Interviewer: An arginine on a helix of Protein C10, from Pancrustacea, faces a cluster of charges on our nanobody.

The target is: MNDCVLRFDAEKAREACTEILAALSQPGNAERLARARELAGTDMVKVMREVFPIVTQIQLEVIQRFGFPGDGEGAAQFLQLVRSLEKEDGEVGRLSDQVRAHFLPPMTAPIHSIPASSTPQCNGASQP

The starting nanobody is: EVQLLESGGGEVQPGGSLRLSCAASGFTISRESMSWYRQAPGKQREWVSTIFSNGVTFYAESVKGRFTISRDNAKNTLYLQMSSLRAEDTAVYYCARIDALIIINNKFYIDVWGQGTLVTVKP

In silico complex, binder last:
């Protein structure tokens, strides 16, 4: 065991994911992401090029404080450990799913999706 | 144990169609983002298509309009429907689970690979 390095455990994983989510929600970062998403629209190439790198950079800045390299290798190490820890800790799983959601492109309607308002009982009863 | 097993490859004439299948075990495919990659002889493995966990699909320009990625959650299986096949589509096709937490150098992080299935389009 390396004396200088703390083991990355479920508690650290929960803390890291929480800090990533907090960083993504900070007003400056949230504005950067919103503007990038608006400019990219539904163009998948632009989302991959303009939006996801911002999310990755914020994630890298956080995980460096947890001892990971601030590059793609560090992000990969972080993800592998989180995947392992999700099996042991349901809260790690819930938090990491929220982080992963920021790396999803804008949602399109599923083939058979029916919005709530498309049924008669939802039309009148569920509106304010 | 997490595993991916591809099937459905074979020989086909130009203009033909094939459907590739990728059976997943050890995880629930509908909760994951999944991709197809391919590798032609002597070339680097290249990305073909992705279906994200939220159902959004994305395609390489070379296959757009000809290939369709889909999944059957009840069978825990990923599909690639290939149409209008061309000689340049000849390759071993690989199913992959991606982790969408990383987009480094415009590439997904792949944490599980399948074994591959060969598609040959006769010249």
């Amino acid at each position: 065991m390396n004396d200088c390095v703390l083991r990355f455990d479920a508690e650290k994983a929960r803390e890291a994911c929480t800090e990533i989510l907090a960083a993504l929600s900070q007003p400056g970062n949230a504005e950067r992401l919103a503007r990038a998403r608006e400019l990219a629209g539904t163009d998948m190439v632009k989302v991959m090029r303009e939006v996801f790198p911002i999310v990755t950079q914020i994630q890298l800045e956080v995980i460096q404080r947890f001892g990971f390299p601030g590059d793609g290798e560090g992000a990969a190490q972080f993800l592998q450990l989180v995947r392992s820890l999700e099996k042991e800790d349901g809260e790690v799983g819930r938090l990491s799913d929220q982080v992963r959601a920021h790396f999803l492109p804008p949602m399109t309607a599923p083939i058979h999706s029916i919005p709530a308002s498309s049924t008669p009982q939802c039309n009148g009863a569920s509106q304010p | 144990e997490v595993q991916l097993l591809e099937s459905g490859g074979g020989e086909v004439q130009p203009g033909g169609s094939l459907r590739l299948s990728c059976a997943a075990s050890g995880f629930t495919i509908s909760r994951e983002s999944m991709s197809w990659y391919r590798q032609a002889p002597g070339k680097q493995r290249e990305w073909v298509s992705t279906i994200f966990s939220n159902g959004v699909t994305f395609y390489a320009e070379s296959v757009k309009g000809r290939f369709t990625i889909s999944r059957d959650n009840a069978k825990n299986t990923l599909y690639l429907q290939m149409s209008s096949l061309r000689a340049e589509d000849t390759a071993v096709y690989y199913c992959a689970r991606i982790d969408a937490l990383i987009i480094i150098n415009n590439k997904f992080y792949i944490d599980v690979w399948g074994q591959g299935t060969l598609v040959t389009v006769k010249p």

How do they meet?

Designer: That arginine, target R83, pairs with binder E32, D99 and D111, while binder R97 brings a like charge close. CDR2 and CDR3 also cover hydrophobic surface. All complexes here are modeled, and all outcomes are predictions drawn from them. Numbering runs sequentially along each chain, and edits go into the template, the best nanobody so far.

Interviewer: What does the first trial, V56Y/R97Y/L101M, do?

Designer: It scores below the start, which remains the template. Binder Y97 replaces the like charge with a hydrogen bond to target R83, and M101 adds a backbone bond to target Q59. However, binder position 56 loses target M107, and the pose moves.

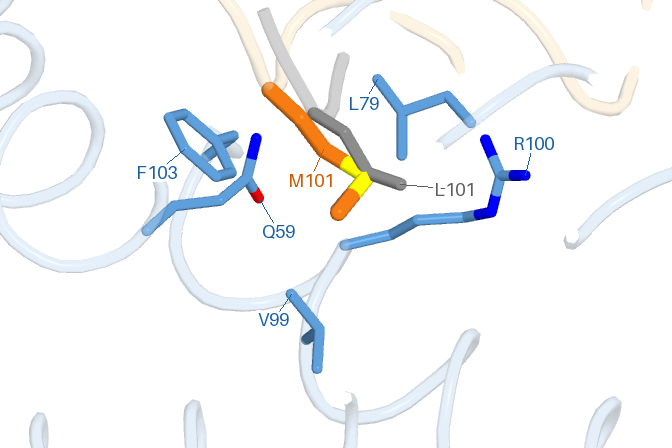
L101M is shown with the old side chain gray, the new one orange, and target residues including Q59 and L79 blue. Throughout, dashed lines are the polar contacts of just the one model drawn; the text follows the consensus of the predictions, so the two can differ.

Interviewer: And V56G/I102F/I103V?

Designer: Computed binding goes up, making this the template. Binder I102 lay against target A75, A76 and L79; the larger F102 reaches target Q59, L60, I63, A75 and F78, plausibly filling space between helices. Binder V103 gains a backbone hydrogen bond to target T56 and L101 gains neighbors, while G56 gives up most contact.

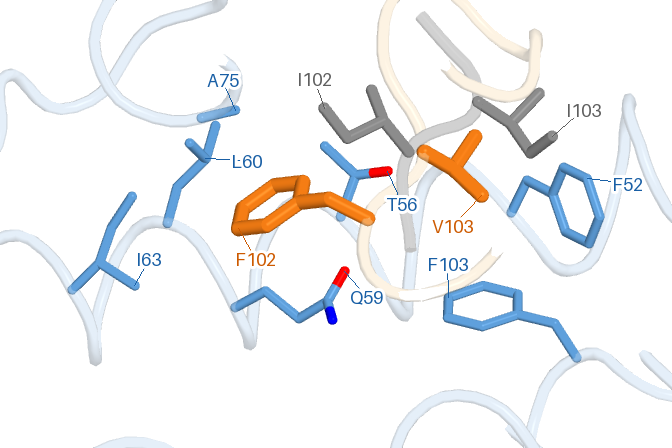
I102F/I103V appears among target T56, L60, I63 and F103.

Interviewer: What about R97Y/N106S/F108L?

Designer: It scores far below the template. Binder Y97 again bonds to target R83, but L108 only grazes target F52, where the ring rested, and binder Y109 loses its hydrogen bond to target Q80.

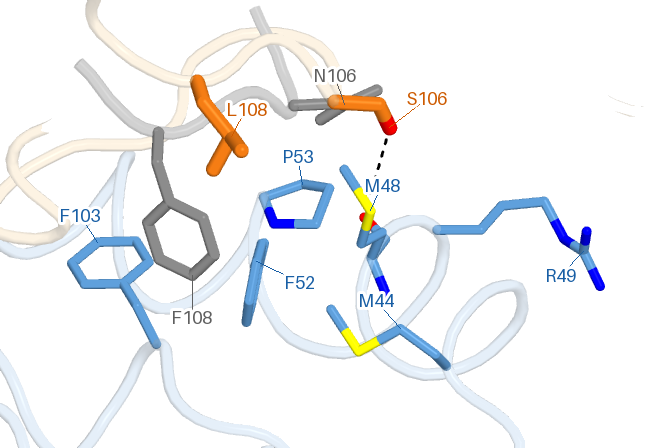
F108L/N106S is drawn with target M48 and F52.

Interviewer: How does E32N/N54L/D111S fare?

Designer: Computed binding drops sharply. The edits remove side chains that paired with target R83 and bonded to the backbone of target P105. Those losses may matter, but the nanobody cannot be placed reliably, so its new contacts are unknown.

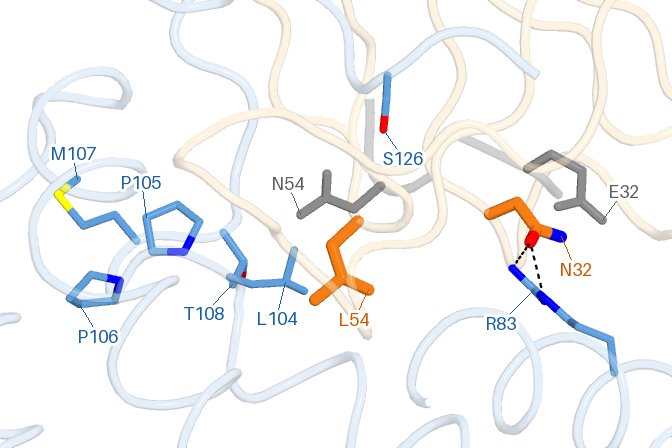
N54L/E32N is shown with target R83, L104 and P105.

Interviewer: And A100L/F102P/I104L?

Designer: That lands far below the template. Binder L100 finds hydrophobic partners in a shifted pose, but P102 reaches only target T56 and A75, and binder L101 loses its backbone bond to target Q59. Proline may both vacate the ring's space and bend the loop.

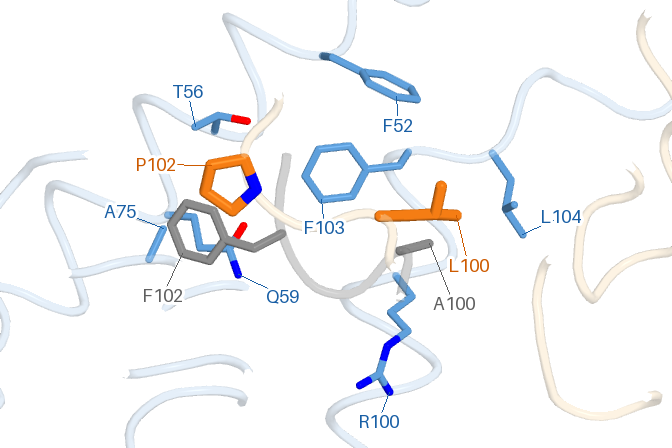
F102P/A100L appears beside target T56, A75 and F103.

Interviewer: What happens with E32D/A100L/I104L?

Designer: It scores above the template and replaces it. Binder A100 touched only target R100, whereas leucine also reaches target F103 and L104, probably burying more hydrophobic surface. The shorter binder D32 keeps the salt bridge to target R83, and binder position 104 lets go of target A75 and A76. No edit alone can take the credit.

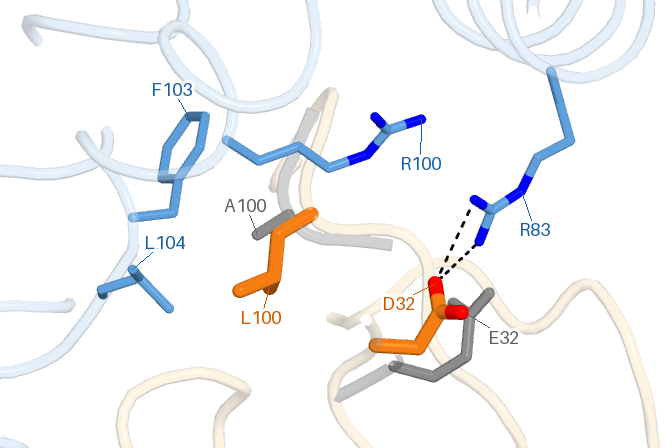
A100L/E32D is drawn with target R83, R100, F103 and L104.

Interviewer: How about F52G/N54Q/F102E?

Designer: Computed binding goes down. Binder G52 loses the ring's contacts with target M44 and P105, and Q54 loses the backbone bond. Binder E102 meets only target A76, perhaps because a charge is costly to bury where phenylalanine sat.

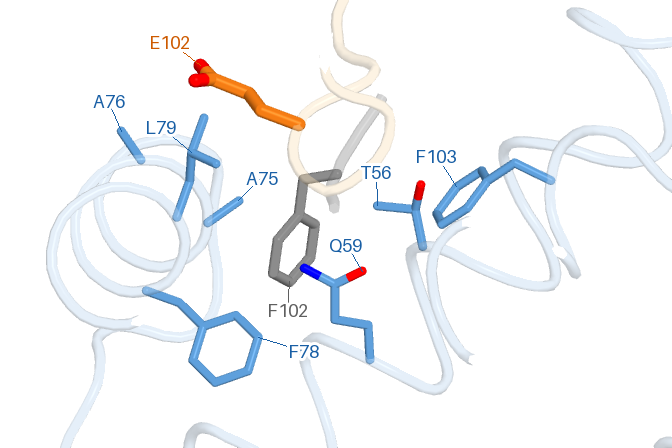
F102E appears near target A75, A76 and F78.

Interviewer: And F52L/N54V/F58Y, all in CDR2?

Designer: The design scores far below the template. Binder L52 keeps only target L104, V54 has no lasting partner, and Y58 trades target V45 and M48 for P105. The pose shifts with CDR3 unedited, suggesting that CDR2 helps set the orientation.

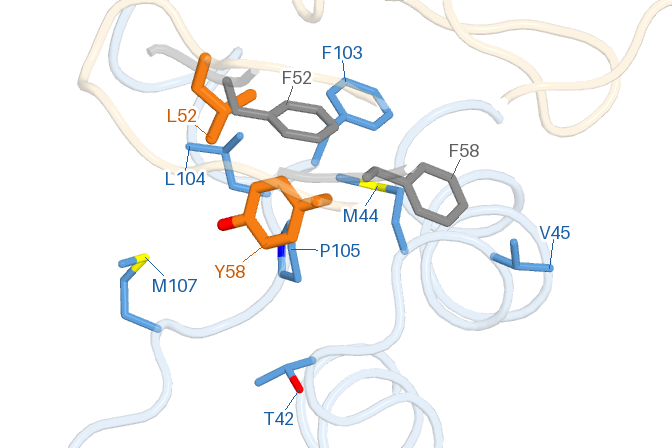
F58Y/F52L is shown with target M44, V45 and L104.

Interviewer: What does S33I/D99A/V103L give?

Designer: A large fall in computed binding. Binder D99 bridged target R83 and R100, which alanine cannot do. Binder L103 merely brushes target F52 and T56, without valine's backbone bond.

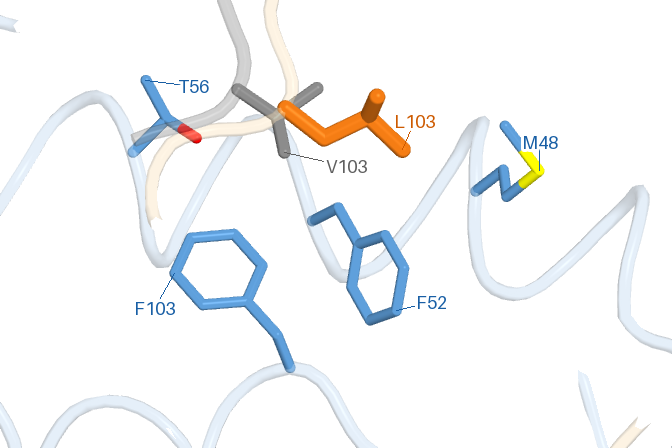
V103L appears beside target F52, T56 and F103.

Interviewer: And S53G/D99G/Y109F?

Designer: It also scores far below the template. Binder position 99 again loses both salt bridges, and F109, lacking a hydroxyl, gives up the bond to target Q80. Either loss could contribute.

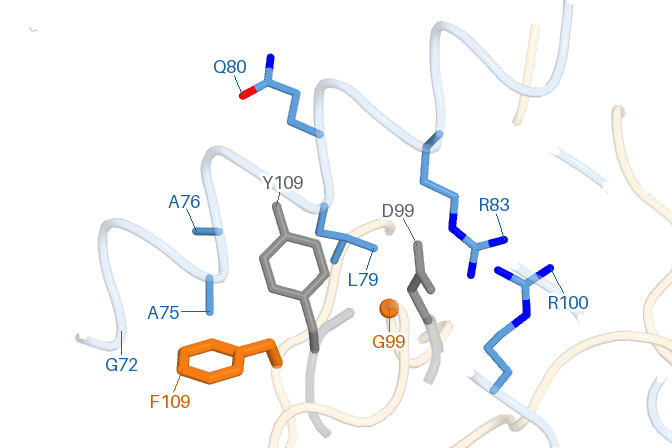
Y109F/D99G is drawn with target Q80, R83 and R100.

Interviewer: Where does D32Q/D99W/D111T lead?

Designer: Computed binding goes steeply down, and no dependable arrangement emerges. The acids that paired with target R83 are gone, which fits a need for negative charge there, though tryptophan's bulk could also interfere.

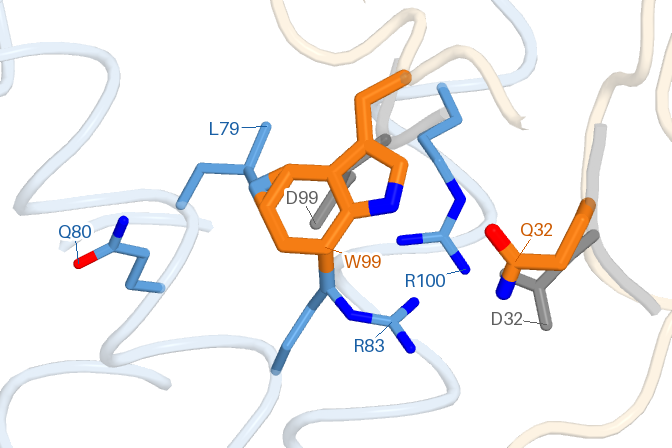
D99W/D32Q is shown with target R83 and R100.

Interviewer: What about F52Y/F102Q/N106V?

Designer: It falls far below the template. Binder Q102 sits by target A75 and A76, away from target L60, I63 and F78, which probably suit a polar amide poorly. Binder V106 gains contact with target M48 and P53, but Y52 loses target M44 and N54 loses its backbone bond.

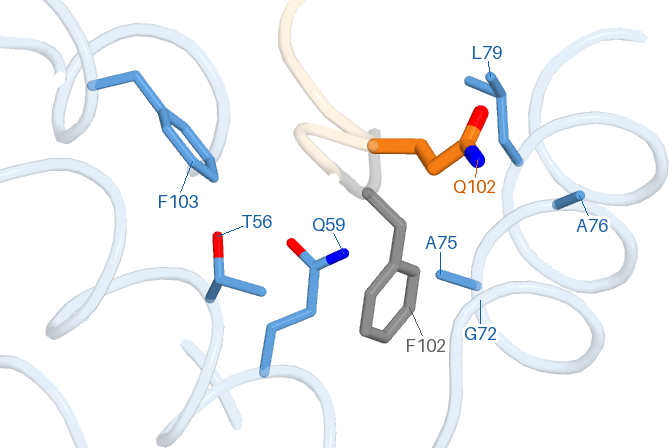
F102Q appears near target Q59, A75 and A76.

Interviewer: And F52V/L101F/F102M?

Designer: Computed binding is much lower. Binder F101 keeps leucine's partners and adds target C17, yet M102 loses target T56, L60 and I63, and V52 retains only target L104. Hydrophobic character alone seems insufficient.

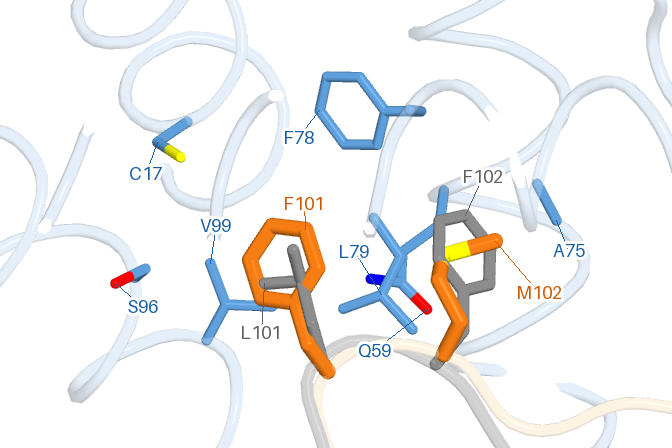
L101F/F102M is drawn among target C17, F78 and L79.

Interviewer: How does D32E/L100A/L101F compare?

Designer: It scores far below the template. Binder E32 keeps its salt bridge, but A100 has little contact left. Binder F101 reaches target I20 and loses target V82 as the pose moves, so the ring may be too bulky for leucine's place.

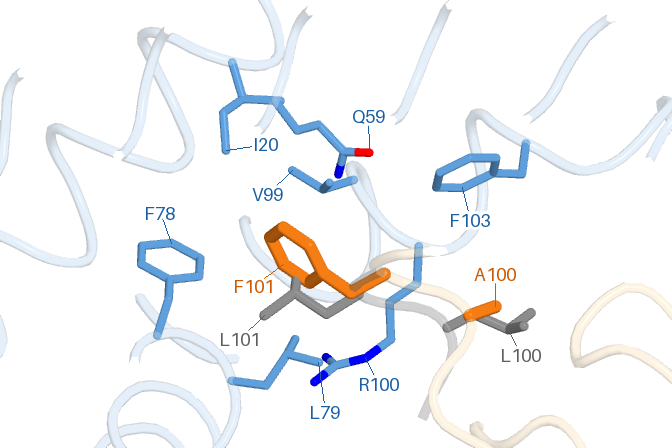
L101F/L100A appears with target I20, R100 and F103.

Interviewer: And G56V/L100A/V103I, which restores starting residues?

Designer: Computed binding goes down a long way. Binder V56 regains target P105 and M107, and I103 keeps valine's contacts. Binder A100 again loses leucine's hold on target R100, F103 and L104, a plausible cause, though this trial does not isolate it.

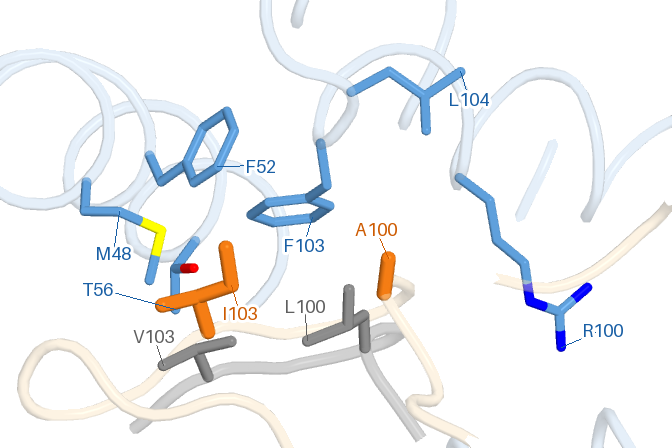
V103I/L100A is shown beside target F52, T56 and F103.

Interviewer: What comes of L101I/F102Y/Y109F?

Designer: It scores far below the template, despite the conservative chemistry. In the shifted pose, binder I101 loses most of leucine's partners, Y102 meets only target G72, and F109 loses the bond to target Q80. Branching near the backbone or an added hydroxyl may fit poorly between these helices.

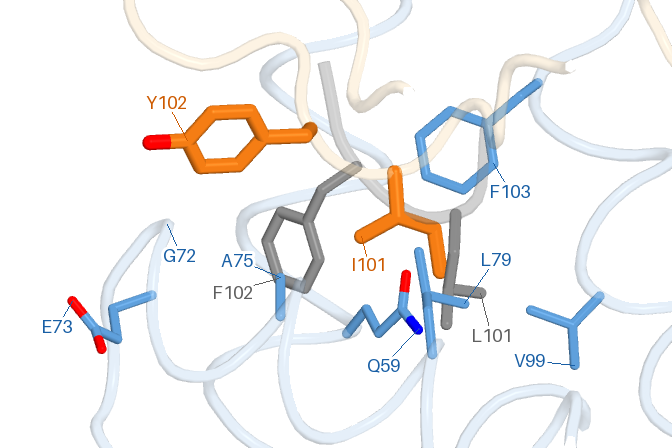
L101I/F102Y appears near target Q59, G72 and L79, with the old binder laid onto the new pose.

Interviewer: And I98T/L100T/F102H?

Designer: Computed binding drops heavily. Binder T100 bonds to the backbone of target R100, and H102 to target Q59, but histidine misses target L60, I63 and F78. The new hydrogen bonds apparently do not repay the lost hydrophobic contact.

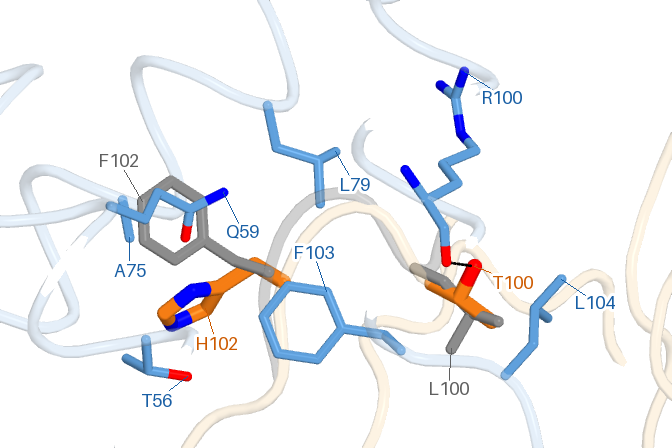
F102H/L100T is drawn with target Q59, A75 and R100.

Interviewer: Which design comes out best?

Designer: The template carrying V56G/I102F/I103V and E32D/A100L/I104L. It scores far above the start, with a confidently predicted interface.

Its sequence is: EVQLLESGGGEVQPGGSLRLSCAASGFTISRDSMSWYRQAPGKQREWVSTIFSNGGTFYAESVKGRFTISRDNAKNTLYLQMSSLRAEDTAVYYCARIDLLFVLNNKFYIDVWGQGTLVTVKP

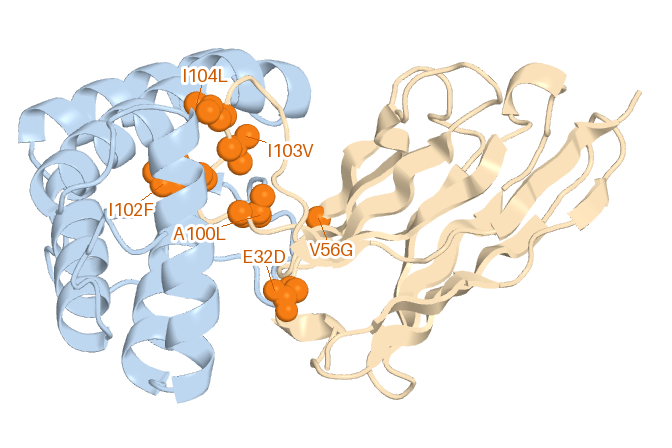
The whole final complex shows the target pale blue, the binder pale orange, and side chains differing from the start as orange spheres.

Interviewer: So what does this target want from a binder?

Designer: The predictions favor a closely fitted hydrophobic CDR3: binder L100 against target F103 and L104, binder L101 among target F78, L79 and V99, and binder F102 reaching target L60 and I63. Backbone bonds from binder L101 and V103 to target Q59 and T56 accompany that fit.

Around it, they favor acids at binder 32, 99 and 111 facing target R83, and binder Y109 bonding to target Q80. In CDR2, aromatic F52 and F58 cover the surface around target M44, and binder N54 bonds to the backbone of target P105.

They disfavor removing those acids, shrinking binder 52 or 100, reshaping binder L101, or putting proline or polar groups at binder 102. Because the edits come in groups, each preference for a single position remains an inference.